The target is an OTU domain-containing protein from the rust fungus Puccinia striiformis. Its binding site combines a beta strand with neighboring helices and loops, and the design is a 79-residue minibinder. All structures and binding effects here are computational estimates, which only experiments could confirm.

Target sequence: MSMNREQSKYANVRRRMVEEMERQEIYKNTKYLAVVADEVPYNQILANLAYTASPCHMKHWIVFPWHVALMANAFQRPVIHVSNHIMTTHLPLSHGPTNKAPIFLVYLEGRYHYNPFQFSGSVYPAPPISQSWFKWRSNVARDWEAVIQLNQEEWDQRFPVIPGITLNLEDGSSKD

Starting binder: NNKVVVLVIKQFPSGKIRVNGAVLPLDEEGDEEAEEREELFEKFLEVEEEDYEEFEEENEETYEKIDELLDEIFEEDLQ

Computed backbone of the complex, before any changes:
């Protein structure tokens, strides 16, 4: 039986996320996890990570904010989550600024036309920072806010907020 | 570091999920390999579910280069 390449390739990403949960005692004692991952239990994270071998809804993969927030901490870089309904920057909670490349996590659902290659250029756009980060970031992580500010200004210029409207990222579509 | 990692999760009508990665340079000058990766992702955004296996086979070399770049970036994390 041949393994699905996408599943085996991203197993390393999932493994690093599990390892961060296991390495940090604060996740096991749940006070920090309740803050960072919105009380998602450790066993639920394992179940979601193990469920990649069959078709599933996006919710089971990476729709939950705690998966994305954990990814930002595990990889010590900004993780930018973009979908029809979510445009959020997640920053490390327990690590200060690094020079590591940001990760754009882009969900394509149906007729969603977001083109991730519009991120090229010297200043990548970063949507607003998640509110949970402001509530619970460590002192060293606080410095991320200044580091990401130019990227947030770039986002505001490229994608003006219109409440209740799906993100429109392409010139070639009538999606004003 | 002047790169961006992109992970695109595409759900086809069957509910099956395909995940594709890319590394994009932040510098302004066109790199022919970077343009090749960008073109691949633009086609990936439009590929139909029934064509995906042939699409992946036709672009195997580019995918292998992408995999190497992702591994390199994430290996830097382990130092």
């Amino acid at each position: 039986m041949s393994m699905n390449r996408e599943q085996s390739k991203y197993a390393n990403v999932r493994r690093r996320m599990v390892e961060e949960m296991e390495r940090q005692e604060i996740y096991k004692n749940t006070k920090y996890l309740a803050v960072v991952a919105d009380e998602v239990p450790y066993n639920q994270i394992l179940a979601n990570l193990a469920y990649t071998a069959s078709p599933c809804h996006m919710k089971h993969w990476i729709v939950f904010p705690w998966h994305v927030a954990l990814m930002a901490n595990a990889f010590q870089r900004p993780v930018i989550h973009v979908s029809n309904h979510i445009m959020t920057t997640h920053l490390p909670l327990s690590h200060g600024p690094t020079n590591k490349a940001p990760i754009f996590l882009v969900y394509l659902e149906g007729r969603y036309h977001y083109n991730p290659f519009q991120f090229s250029g010297s200043v990548y756009p970063a949507p607003p920072i998640s509110q949970s980060w402001f509530k619970w970031r460590s002192n060293v992580a606080r410095d991320w806010e200044a580091v990401i500010q130019l990227n947030q200004e770039e986002w505001d210029q490229r994608f003006p907020v219109i409440p209740g409207i799906t993100l429109n990222l392409e010139d070639g579509s009538s999606k004003d | 570091n002047n790169k961006v990692v992109v992970l695109v999760i595409k759900q086809f009508p069957s509910g099956k999920i395909r995940v594709n990665g890319a590394v994009l340079p932040l510098d302004e000058e066109g790199d022919e390999e970077a343009e090749e990766r960008e073109e691949l992702f633009e086609k990936f955004l439009e590929v139909e579910e029934e064509d995906y296996e042939e699409f992946e086979e036709e672009n195997e070399e580019t995918y292998e280069k992408i995999d190497e770049l992702l591994d390199e970036i994430f290996e830097e994390d382990l130092q």

Each step mutates the reference, meaning the best design so far, and is compared with it.

Binder K16, on the second strand, has no lasting contact with the target. What does K16V do?

Prediction: The modelled interface improves, and V16 joins the reference. Valine makes no lasting contact either, so contacts don't explain the gain. Its branched side chain may simply suit a strand.

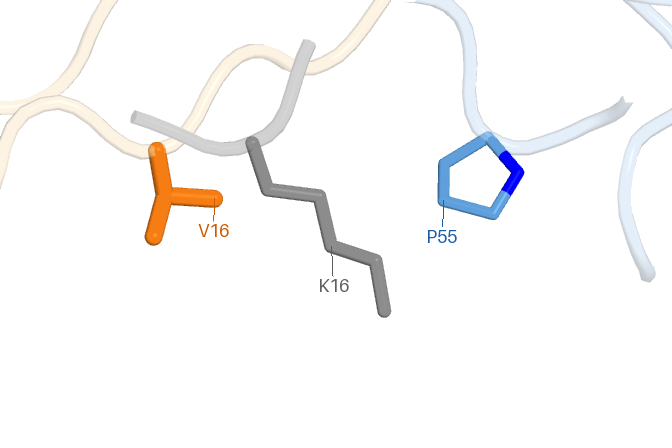
K16V near target P55, with the old side chain gray, the new one orange and target residues blue. Dashes in these pictures mark polar contacts in a single prediction; some don't hold up in repeat predictions, and the text doesn't count them.

Binder K3, in a loop, grazes target A101 and P102. How does K3A fare?

Prediction: It is computed to be unfavorable and is dropped. Alanine grazes the same residues, leaving the cause unclear.

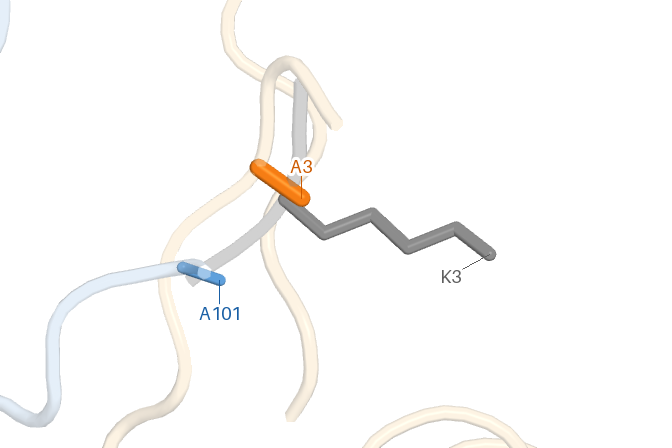
K3A beside target A101.

Binder E38, on the first helix, has no consistent target contact in the reference. What if E38K reverses its charge?

Prediction: The modelled interface is about as good as before, so the reference stays. Lysine only brushes target F117, probably too lightly to matter.

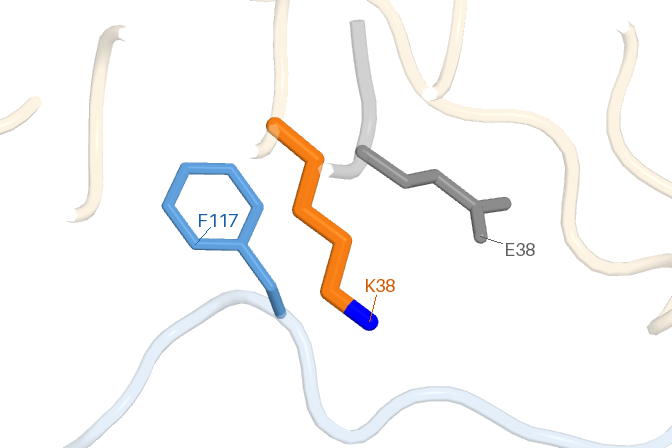
E38K beside target F117.

Binder V4, on the first strand, rests against target P102, F104 and F119. What happens when V4T accompanies E38K?

Prediction: The pair is predicted to improve binding, and both are carried forward. T4 keeps the F104 contact, K38 lies against F117, and binder G15 gains a backbone hydrogen bond to target H57. Since E38K alone was neutral, the gain probably comes from threonine or from the combination.

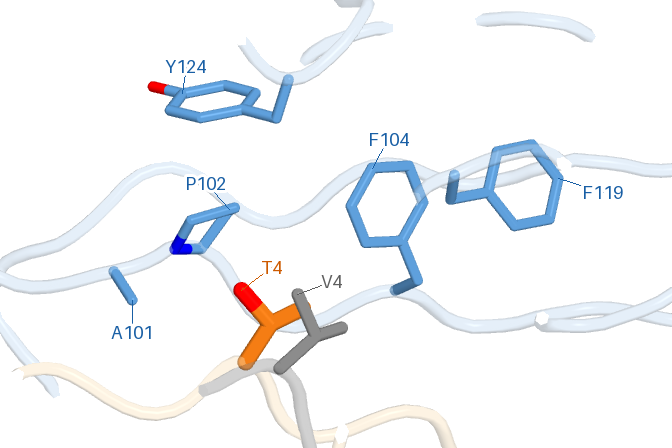
V4T among target A101, P102, F104, F119 and Y124.

Binder L24, on the second strand, sits against target P116, F119 and S120. How does L24Y change things?

Prediction: The modelled interface deteriorates, and leucine stays. Tyrosine hydrogen-bonds to the P116 backbone and still meets F119 and S120, but binder Q11 loses its hold on target Y107. The larger ring may nudge the binder out of place.

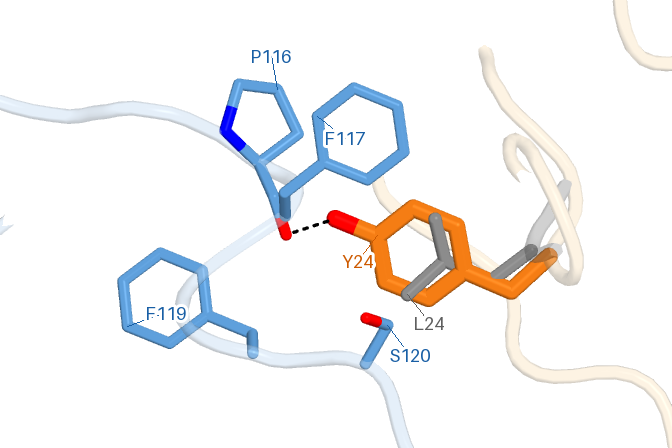
L24Y with target P116, F117, F119 and S120.

Binder T4 leans on target F104. What is the effect of T4N?

Prediction: Computed binding is essentially unchanged, so threonine remains. Asparagine trades F104 for P102 and hydrogen-bonds to the backbone of target F119 and G121, apparently an even exchange.

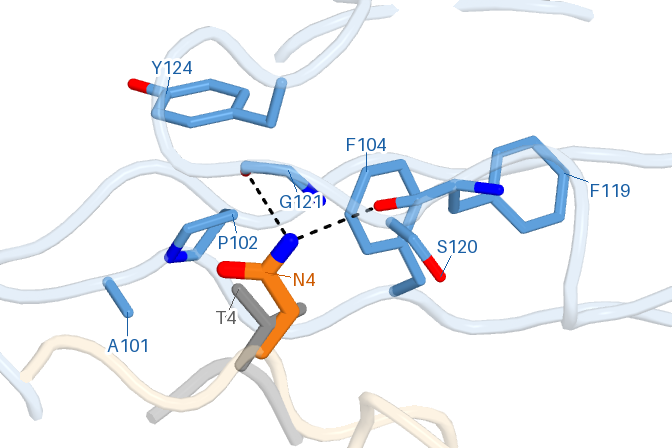
T4N among target P102, F104, F119 and G121.

Binder I17 pairs its backbone with target C56 and nestles against C56, H57, M58 and W61. Binder V19 touches target Y10 and W61, with a backbone hydrogen bond to E6. What do I17T and V19I do together?

Prediction: They are predicted to impair binding, and neither is kept. T17 adds a hydrogen bond to C56 but packs only against M58, while I19 retains Y10 and W61 and loses the E6 bond. Lost nonpolar contact at 17 is a plausible cause, though neither mutation is tested alone.

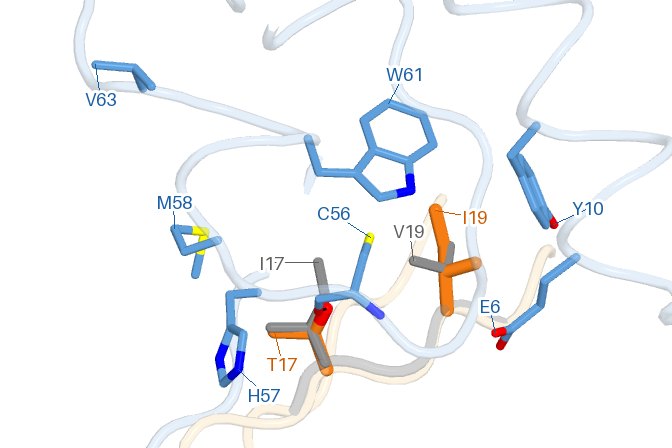
I17T and V19I with target E6, Y10, C56, H57, M58 and W61.

Binder K38 lies against target F117. Binder F74, on the second helix, contacts target V13, F75, R77 and I103, with a backbone hydrogen bond to R16. How do K38E and F74E fare?

Prediction: The modelled interface deteriorates sharply, and both are discarded. E38 still meets F117. E74 forms a salt bridge with target R16 but abandons the largely hydrophobic pocket. Because the swap at 38 was neutral by itself earlier, losing the phenyl ring is the likelier cause.

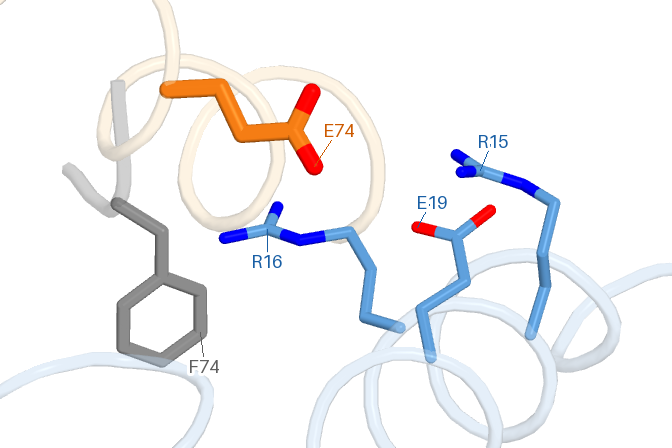
F74E near target R15, R16 and E19, with the old binder laid onto the new pose.

Binder V16 now rests on target P55, and binder L45, on the first helix, skims target L108. What follows from V16K with L45E?

Prediction: The combination is computed to be unfavorable and is set aside. K16 only grazes target C56, and E45 hydrogen-bonds to target H113. The binder shifts, breaking the backbone pairing between its I17 and C56. Undoing the earlier gain at 16 could explain this, so the role of L45E is uncertain.

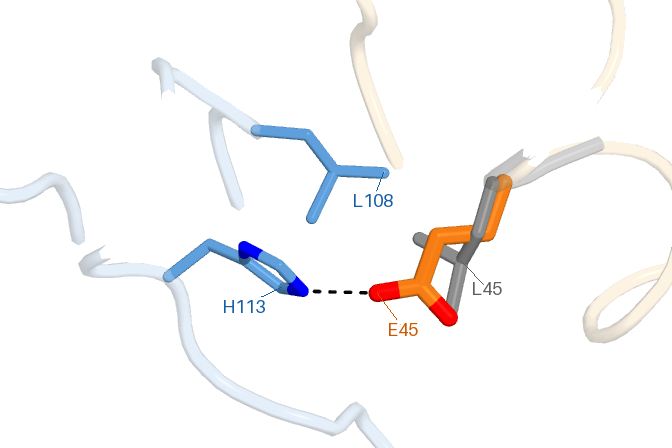
L45E beside target L108 and H113.

Back at binder T4, which contacts target F104, what does T4D do?

Prediction: It is predicted to impair binding severely, so T4 stays. Aspartate touches P102 but lacks the hydrogen bonds that asparagine made. With valine, threonine and asparagine all tolerated, a negative charge beside this nonpolar patch seems to be the problem.

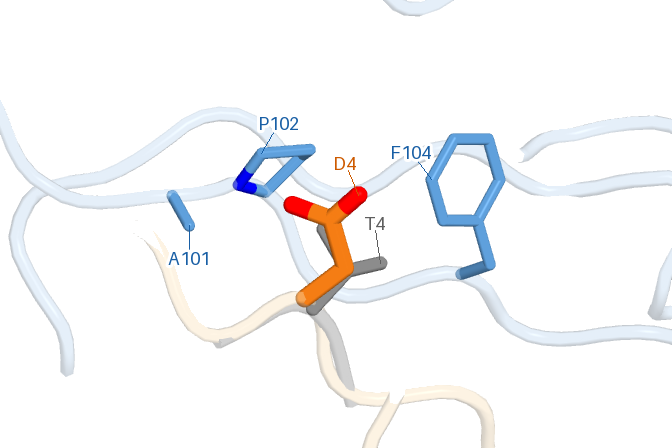
T4D with target A101, P102 and F104.

Binder V8 touches target L108, and binder R18 forms a salt bridge with target E6. What about V8F with R18F?

Prediction: Modelled binding stays roughly level, and the reference stands. F8 spreads across target V106, L108 and P116, while F18 finds no steady partner. The added packing may offset the lost salt bridge, or both may matter little.

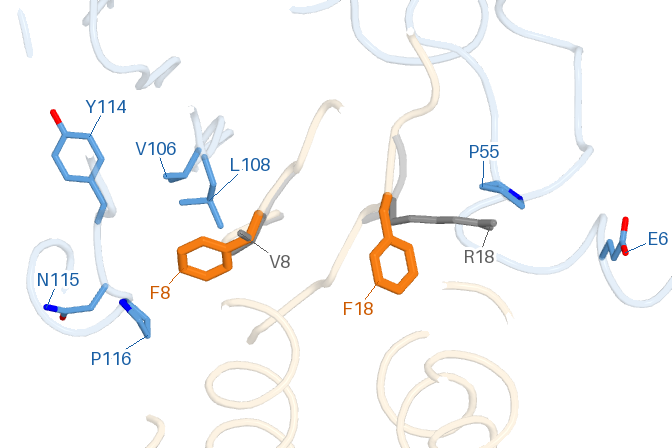
V8F and R18F with target E6, P55, V106, L108 and P116.

Binder A22, on the second strand, has no persistent target contact in the reference. How does A22L play out?

Prediction: It is computed to be favorable, and L22 enters the reference. Leucine reaches target P116, and binder L7 gains contact with target W61. The longer nonpolar side chain probably fills space that alanine left empty.

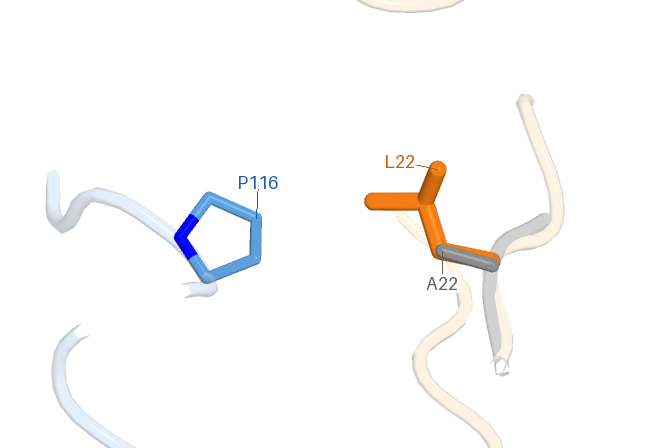
A22L beside target P116.

Binder E60, on the second helix, makes glancing contact with target R5. What comes of shortening it with E60D?

Prediction: The modelled interface deteriorates greatly, so glutamate stays. D60 gains a salt bridge with R5, yet binder I17 loses its packing against target C56 and H57. Aspartate suits helices less well and may disturb the binder's fit, but the contacts don't fully explain so large a loss.

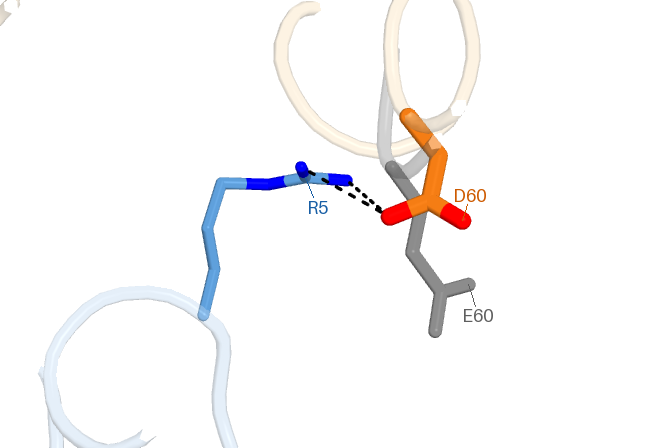
E60D beside target R5.

Binder K10, on the first strand, lightly touches target L108. What does K10W do?

Prediction: It is computed to be strongly unfavorable and is not kept. Tryptophan settles against L108, but binder V16 leaves target P55, and binder I17 loses its backbone bond to target C56. The bulky ring may pry the second strand away from that loop.

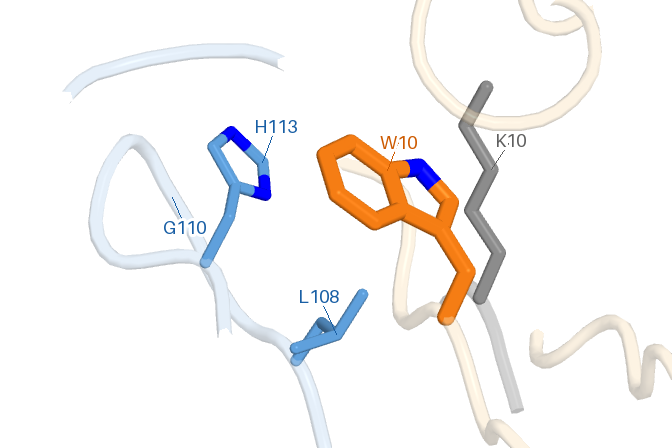
K10W with target L108, G110 and H113.

Binder I66, on the second helix, just brushes target Y10. How much does I66A matter?

Prediction: It is predicted to impair binding substantially, and isoleucine stays. Alanine has no steady target contact, and binder L7 and L24 lose target W61 and F119, respectively. With so little direct contact at stake, I66 may mainly brace the binder's own fold.

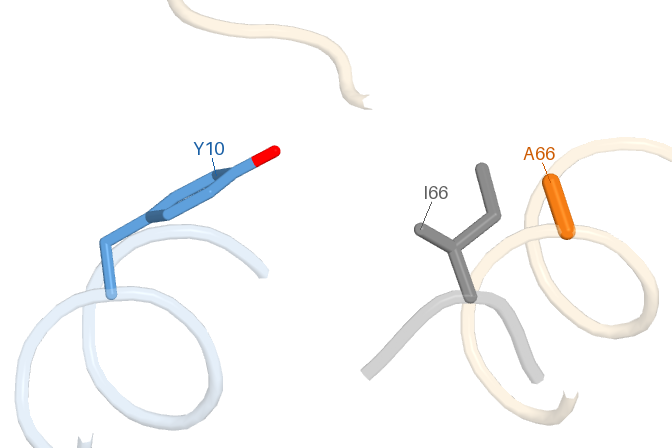
I66A near target Y10.

The best design overall carries V4T, K16V, A22L and E38K. It is predicted to bind far better than the start, and its interface is modelled with confidence.

Final binder: NNKTVVLVIKQFPSGVIRVNGLVLPLDEEGDEEAEERKELFEKFLEVEEEDYEEFEEENEETYEKIDELLDEIFEEDLQ

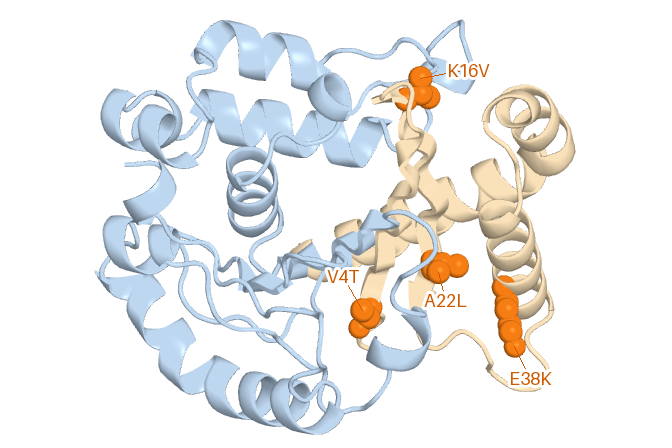
The final complex, with the target pale blue, the binder pale orange and side chains that differ from the start as orange spheres.

For this target, the predictions favor a binder built on backbone pairing: its V5, L7 and I9 run along target F104 to L108, and its I17 pairs with target C56. Nonpolar side chains fill out that frame, with binder V16 on target P55, I17 against M58 and W61, and leucines at 22 and 24 on P116. On the second helix, the models favor keeping aromatic F74 in the pocket around target V13, F75 and I103, along with E60 and I66. Binder position 4 appears to suit a small, uncharged residue such as threonine or asparagine.

The predictions argue against aspartate at binder positions 4 and 60, large rings at 10 and 24, and alanine at 3 or 66. They also warn against trading hydrophobic packing for a new salt bridge or hydrogen bond, as several designs gained such a bond and still lost predicted binding.